# Designing an antibody Fv against a GNAT family N-acetyltransferase

The target is a GNAT family N-acetyltransferase from Pseudoalteromonas.

Target sequence: MNITVRRAKLDELEWVNKQYERIGFRPSQSNREVIAIALLDGKKVVLGRLQRIDSSNAELGGMYVNEHFRGRKLAESIVRFLLKHTKQYEHLYCLPFSHLADFYQRFGFHLTTNQQIPKAIIEKHQWCNKTYEHETYLFELHLPT

Starting Fv, numbered sequentially along each chain: VH: QVQLVQSGAEVKKPGSSVKVSCKASGGSFSDYVLSWVRQAPGQGLEWMGSILPGLDITNYAQKFQGRVTITADESTSTAYMELSSLRSEDTAVYYCARIFSDDDNHWGQGTLVTVSS VL: DIQMTQSPSSVSASVGDRVTITCRASQGIRKFLNWYQQKPGKAPKLLIYAASKLKSGVPSRFSGSGSGTDFTLTISSLQPEDFATYYCQQNAYWVTFGQGTKVEIK

Predicted starting complex, target first:
Amino acid sequence: MNITVRRAKLDELEWVNKQYERIGFRPSQSNREVIAIALLDGKKVVLGRLQRIDSSNAELGGMYVNEHFRGRKLAESIVRFLLKHTKQYEHLYCLPFSHLADFYQRFGFHLTTNQQIPKAIIEKHQWCNKTYEHETYLFELHLPT
Amino acid sequence: QVQLVQSGAEVKKPGSSVKVSCKASGGSFSDYVLSWVRQAPGQGLEWMGSILPGLDITNYAQKFQGRVTITADESTSTAYMELSSLRSEDTAVYYCARIFSDDDNHWGQGTLVTVSS
Amino acid sequence: DIQMTQSPSSVSASVGDRVTITCRASQGIRKFLNWYQQKPGKAPKLLIYAASKLKSGVPSRFSGSGSGTDFTLTISSLQPEDFATYYCQQNAYWVTFGQGTKVEIK
């Protein structure tokens, strides 16, 4: 089994957004995001993204797993890959469904204590809780400067 | 299964520093948060801080901020906790632990640090 | 920092007794609460995670409940091997342990 994780190519953006549309996620834009793809024997099986909010803040999310490949390790490799692209930021956010909290906590994500959360993140968190049946948490990770 | 093996017991004088090591084997090191927890004789558990080794992301309990430094060396799968300006009340067993994984909760054997004149 | 307050600090009990230990967080932590058992000279052992979920291999006489700020560990019928110190631990906002509750033989 050959596992690779890489940044999505520009010509893959349409395919990425087709996957996100199918699961009701907002589309990605290549100029504000790092999009990671995990491949198993050359087949695209997991997606994730790091979305820039502003100069100090980013969101880690957009996790999609192909239903034929149940791989906690593949999803963790995506998170590890995305975390390597965070050096310019002070804060990361993620908005996991409540049943996925443990997965993100392993990487140090925790419930936010920050009183200066970007408005876009607050609004997305509210939108998630209105749109999806599962409760969504607002997690943060404070990065070294 | 992950195993966490710590360095041996130490006796230190007040005002000195101690550096305890924790070597991980049998599992991933860099991707999971590793924590340091101490326990003074007859006392409770006290979280000191944590590190995400792959990115050197650390967080310290406010009580230890400025006295504790937690580091990791990915090449040897070893974490370190250094506590400075030791006092007698720092006498404790120091544990490294993975405590953010519900099914992968693992503790090192503990390292007794004794601070006496 | 989140403060975690356990009570009682100790309890003297007999085999077969029902033992209840409470834990209060200084602010809301949803269900991000674990319970540990520790015997002398040993590292703590996880009993309950996510406030109420039993770790694999833990006897069903242990149960946990609560959310938000108030949590309870219950041992329905105390056994000889249950004499130990019990700690709550929040993991909503990094880590804080409660002070511990020692369960002693009467």

Every structure and outcome described here is a computational prediction, and none has been measured.

## VH loops and the target helices

Round 1 makes the change VH S30N in CDR-H1, and predicted binding is improved. Both serine and the larger asparagine only graze Arg80, on a target helix, so the contacts do not explain the gain. This design becomes the baseline.

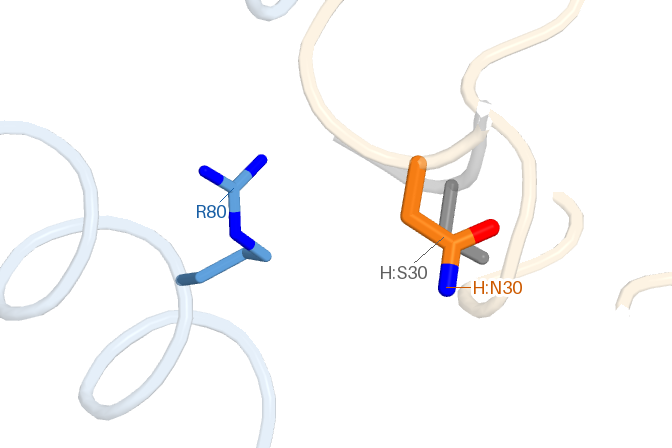
VH S30N near target Arg80, with the old side chain in gray, the new one in orange and the target's residues in blue. Only one of the repeated predictions is pictured each time, with dashes for its possible hydrogen bonds; the text goes by what most predictions agree on, which may be fewer bonds.

Round 2 tries VH L55G in CDR-H2, which is expected to hurt. Leucine rests against target Leu83 and Lys84, whereas glycine makes no lasting contact. VH Ser101 also stops packing against target Arg106. Leu83 and the hydrocarbon stem of Lys84 offer a nonpolar surface, and uncovering it is a plausible cost. The baseline keeps leucine.

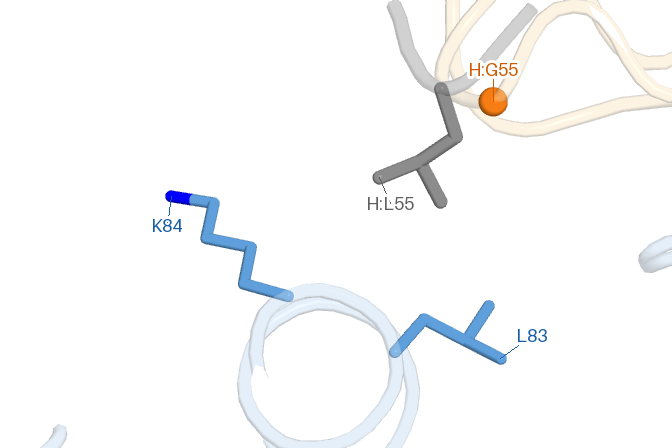
VH L55G beside target Leu83 and Lys84.

In round 3, VH Y32H in CDR-H1 is predicted to be tolerated. Tyrosine hydrogen-bonds to target Glu76 and lies against both Glu76 and Arg106. The shorter histidine keeps only the Arg106 contact, and VH Ser101 again loses its packing there. The bond to Glu76 therefore seems dispensable. With nothing gained, the baseline stands.

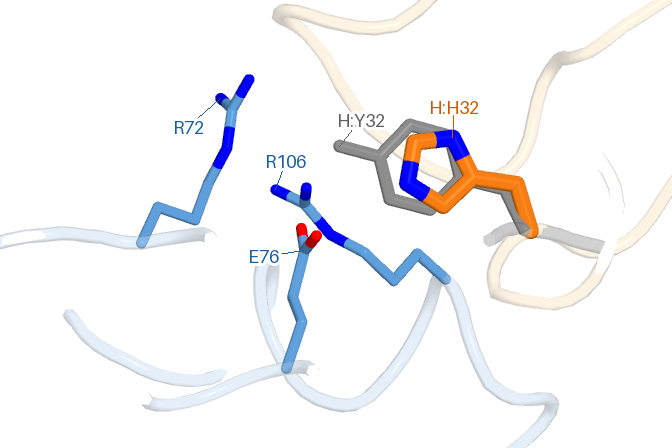
VH Y32H with target Arg72, Glu76 and Arg106.

Round 4 lengthens two acidic side chains in CDR-H3 with VH D102E+D103E, leaving predicted binding unchanged. With either acid, VH position 103 forms salt bridges to target Arg72 and Arg106, and both positions sit near the like charge of target Asp102. An extra methylene preserves attraction and repulsion alike, which may be why it matters so little. The pair is not adopted.

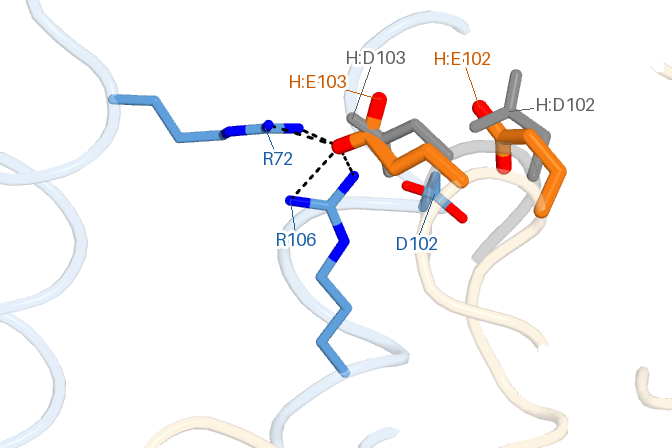
VH D102E+D103E among target Arg72, Asp102 and Arg106.

## CDR-L3 and the target strand

Round 5 introduces VL A92Y, which is predicted to be severely damaging. Alanine packs against target Leu111, in a strand, and the two residues share a backbone hydrogen bond. With tyrosine, the Fv cannot be placed reliably on the target, so there are no new contacts to interpret. Backbone pairing brings chains close together, and there is probably no room for a large ring. Alanine stays.

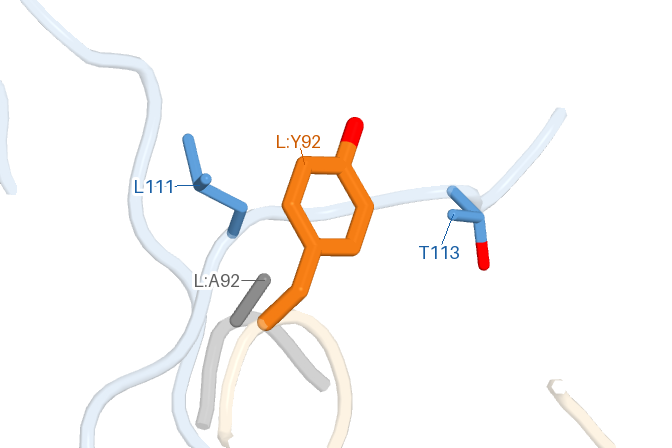
VL A92Y with target Leu111 and Thr113.

## Around target Arg80 and Arg106

Round 6 combines VH L55G+S101P, and the pair is predicted to be harmless. Glycine again gives up target Leu83 and Lys84. In CDR-H3, VH Ser101 had touched and hydrogen-bonded to target Arg106, while proline leans on target Asp102. Arg106 gains packing from VH Phe100 and a salt bridge from VH Asp104, and VH Asp103 is no longer close to target Asp102.

Since L55G alone is expected to hurt, proline appears to compensate, perhaps by reshaping the loop. The baseline is retained.

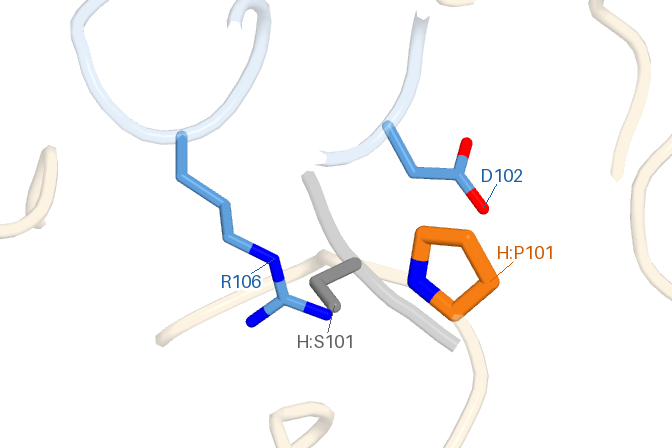
VH S101P with target Asp102 and Arg106.

With VH D31W in round 7, predicted binding is about the same. This CDR-H1 aspartate forms salt bridges with target Lys73 and Arg80, though it also lies near the negative Glu76. Tryptophan instead spreads over target Arg80, Leu83, Lys84 and Phe107. VH Tyr32 gains a hydrogen bond to Arg106 but stops packing on Glu76, and VH Val33 loses its packing on Arg106 and Phe107. The new surface seems only to offset what is lost, and aspartate remains.

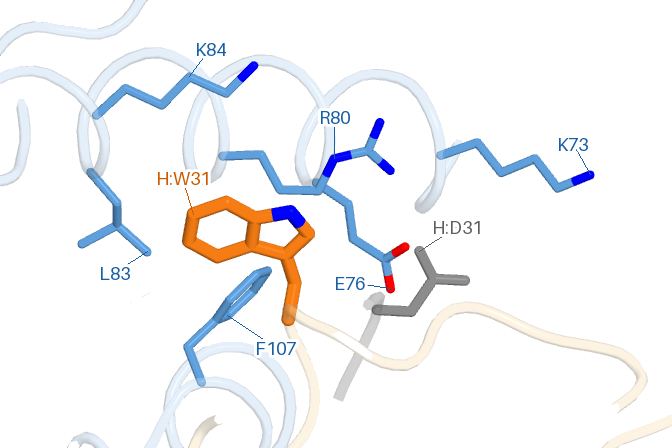
VH D31W with target Lys73, Glu76, Arg80, Leu83, Lys84 and Phe107.

## CDR-H2 and CDR-L1

Round 8 tests VH L55F + VL F32D, a combination predicted to be very harmful. VH Phe55 keeps leucine's contacts with target Leu83 and Lys84 and extends to Arg80. In CDR-L1, VL Phe32 had nestled among target Ala101, Gln105, Leu111, Tyr137 and Phe139, but aspartate merely brushes Gln105 and Tyr137. Target Arg106 also loses VH Ser101 packing and the salt bridge from VH Asp103, which no longer lies near target Asp102.

A small charged group is a poor substitute for a ring in largely nonpolar surroundings. That makes F32D the likelier cause, although this round cannot separate the changes. Neither is kept.

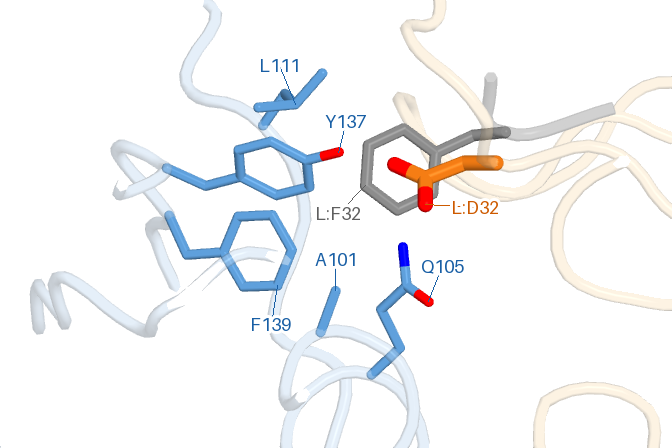
VL F32D with target Ala101, Gln105, Leu111, Tyr137 and Phe139.

In round 9, VH L55F + VL R30Y is predicted to be advantageous. VH Phe55 again covers target Arg80, Leu83 and Lys84. In CDR-L1, VL Arg30 had formed a salt bridge with target Glu135 and touched Tyr137. Tyrosine gives up the bridge and packs against Leu111, Glu135 and Tyr137.

Both rings broaden the contact surface, which may outweigh the lost charge pair, but neither can be credited alone. The result does show that Phe55 can be accommodated, strengthening the case against F32D. Both changes enter the baseline.

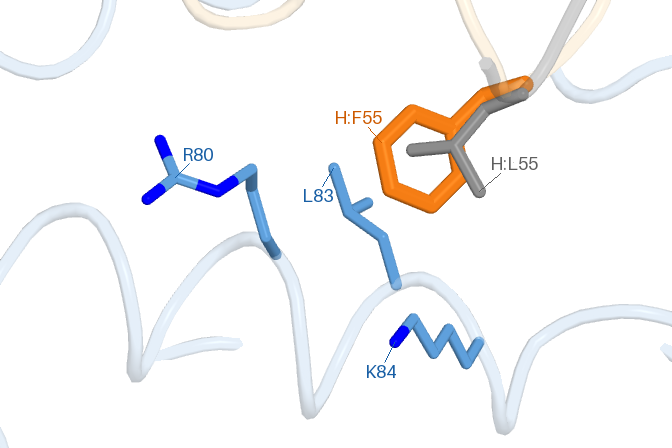
VH L55F against target Arg80, Leu83 and Lys84.

## CDR-H3 and CDR-L3

Round 10 pairs VH F100M + VL A92G and is expected to help. VH Phe100 had packed against target Gln105, while the flexible methionine only skims Gln105 and Phe109. VL Gly92 loses alanine's packing on target Leu111 but preserves the backbone hydrogen bond. Elsewhere, the backbone of VH Asp102 gains a hydrogen bond to target Asp102, VH Asp31 loses its bridge to target Lys73, and VH Tyr32 lets go of target Glu76.

Less packing does not readily explain an improvement. Relief of crowding is one possibility, consistent with the result for tyrosine at VL position 92, but the two contributions remain unresolved. This design is the new baseline.

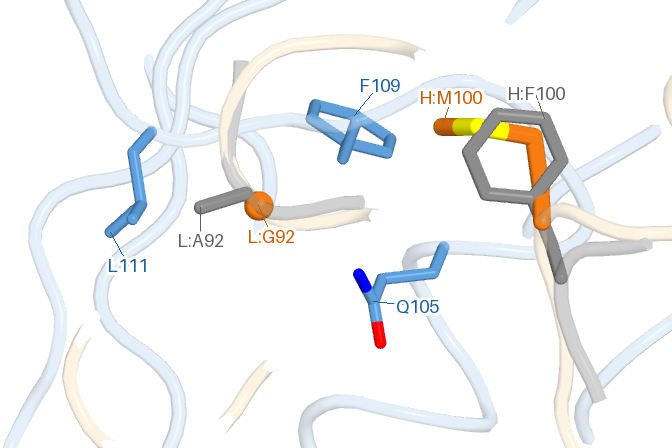
VH F100M + VL A92G with target Gln105, Phe109 and Leu111.

For VL Y93L in round 11, predicted binding is reduced. Tyrosine lies against target Leu111 and Thr113, whereas leucine touches His110 and Thr113. The neighboring VL Trp94 loses its hydrogen bond to target His110. VH Ser101 also loses its packing on Arg106, although VH Tyr32 regains its bond to Glu76. The flat ring may both cover Leu111 and help position Trp94, and the baseline keeps it.

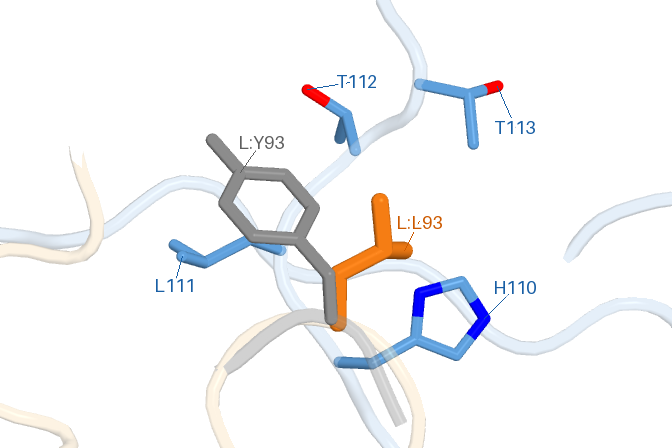
VL Y93L alongside target His110, Leu111, Thr112 and Thr113.

## VH loops around target Arg106 and Phe107

Round 12 makes VH D31F+S101D, which is predicted to be damaging. VH Asp31 had bridged to target Arg80 and touched Phe107, while phenylalanine packs against Arg80, Leu83 and Lys84. VH Asp101 keeps serine's packing on target Arg106 and adds salt bridges to Arg72 and Arg106. However, it replaces a hydrogen bond to target Asp102 with a close approach of like charges.

The surrounding contacts shift too. VH Phe55 leaves Arg80 and Lys84 and touches Leu143, and VH Val33 loses Phe107. VH Ser28 gains a hydrogen bond to Arg80, and VH Leu52 reaches Leu141. Competition between two rings for one helix, or the added repulsion, could account for the result. Both changes are dropped.

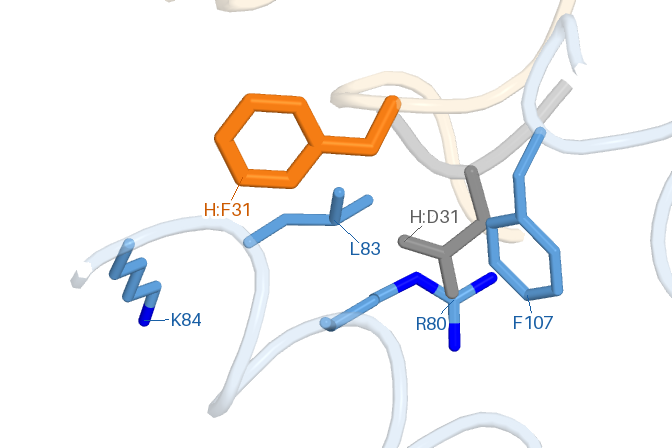
VH D31F with target Arg80, Leu83, Lys84 and Phe107, with the old binder superimposed on the new pose.

The changes in round 13, VH V33I+L52F, are expected to hurt. Isoleucine keeps valine's backbone hydrogen bond and packing with target Arg106 but loses Phe107. In CDR-H2, phenylalanine touches target Phe107 just as leucine does. The extra bulk adds no partner and may disturb a fit that is already snug, though either change could be responsible. The baseline is unaltered.

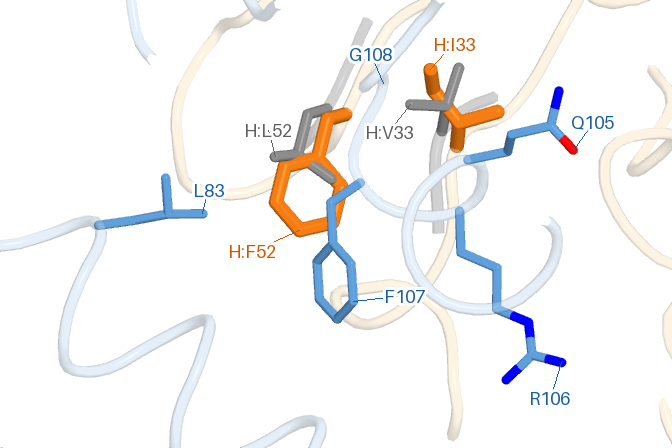
VH V33I+L52F near target Leu83, Gln105, Arg106, Phe107 and Gly108.

Round 14 applies VH D31Y+V33E, and predicted binding is sharply reduced. VH Tyr31 exchanges the Arg80 salt bridge and Phe107 contact for packing on target Arg80 and Lys84. VH Glu33 retains the backbone bond to target Arg106, but packs on Gly108 in place of Arg106 and Phe107. VH Tyr32 switches its hydrogen bond from Arg106 to Glu76, VH Phe55 loses Arg80, and VL Tyr93 loses Thr113.

Placing a charge where valine met an aromatic ring is probably costly. Tryptophan at VH position 31 was tolerated, which also points toward V33E, but that baseline lacked VH Phe55, so tyrosine may share the blame. Neither change is carried forward.

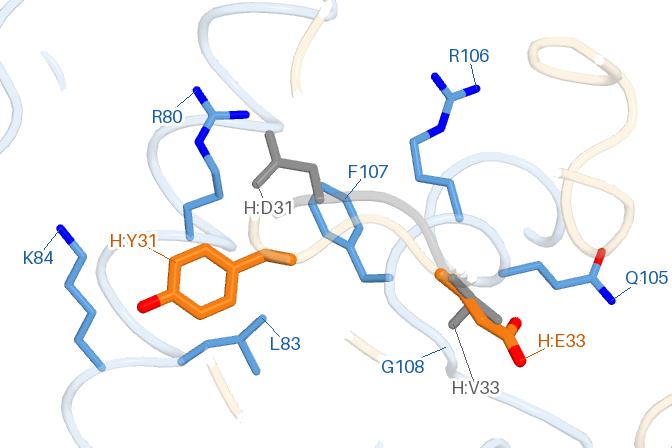
VH D31Y+V33E with target Arg80, Leu83, Lys84, Gln105, Arg106, Phe107 and Gly108, with the old binder overlaid on the new pose.

In round 15, VH Y32S+D56E is predicted to be tolerated. Serine loses tyrosine's packing against target Arg106 but still hydrogen-bonds to it. In CDR-H2, either acid at VH position 56 makes only glancing contact with target Pro144. Together with round 3, this suggests that VH position 32 does not need a large ring. The baseline stays as it is.

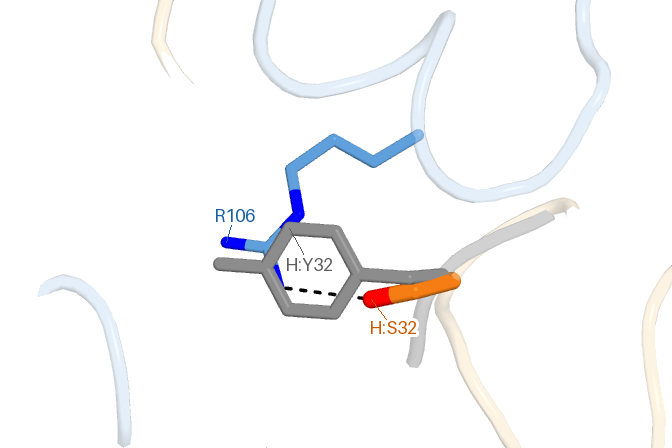
VH Y32S beside target Arg106.

## The interface as a whole

The best design comes from round 10 and carries VH S30N+L55F+F100M and VL R30Y+A92G. Its interface is modelled with confidence, and its predicted binding is greatly improved over the start.

Final Fv: VH: QVQLVQSGAEVKKPGSSVKVSCKASGGSFNDYVLSWVRQAPGQGLEWMGSILPGFDITNYAQKFQGRVTITADESTSTAYMELSSLRSEDTAVYYCARIMSDDDNHWGQGTLVTVSS VL: DIQMTQSPSSVSASVGDRVTITCRASQGIYKFLNWYQQKPGKAPKLLIYAASKLKSGVPSRFSGSGSGTDFTLTISSLQPEDFATYYCQQNGYWVTFGQGTKVEIK

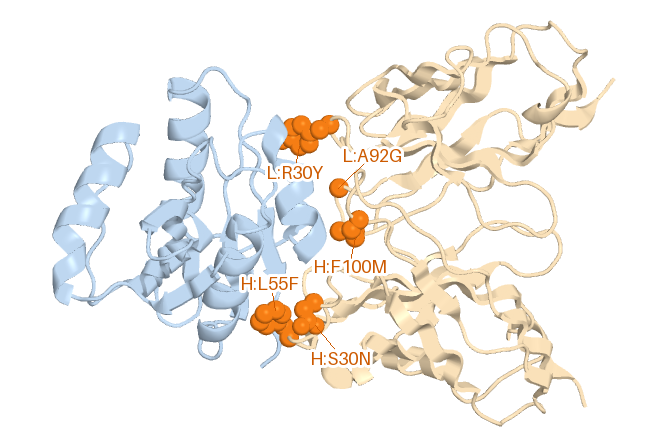
The whole final complex, with the target in pale blue, the binder in pale orange and the side chains that differ from the start as orange spheres.

On the VL side, the predictions favor aromatic rings around a closely paired backbone. VL Phe32 fills the nonpolar site around target Leu111, Tyr137 and Phe139, with VL Tyr30 alongside. VL position 92 needs a very small residue, glycine or alanine, where it bonds to the Leu111 backbone. Around it, the backbone of VL Asn91 bonds to target Gln105, VL Tyr93 covers Leu111 and Thr113, and VL Trp94 engages His110.

On the VH side, they favor a large hydrophobic residue at position 55 against target Arg80, Leu83 and Lys84, and the modest Val33 and Leu52 against Phe107. VH Asp31 and Asp103 supply negative charge for target Arg80 and Arg106. Asparagine is preferred to serine at VH position 30 for reasons that are unclear, while VH position 32 and the length of the acids at VH positions 56, 102 and 103 seem permissive.

The predictions argue against bulk at VL position 92, removing the ring at VL position 93, and glycine at VH position 55 without a compensating change. Less certainly, because these changes came in pairs, they also disfavor acids at VL position 32 or VH position 33, enlarging VH positions 33 and 52 together, and a ring at VH position 31 once Phe55 occupies the same helix.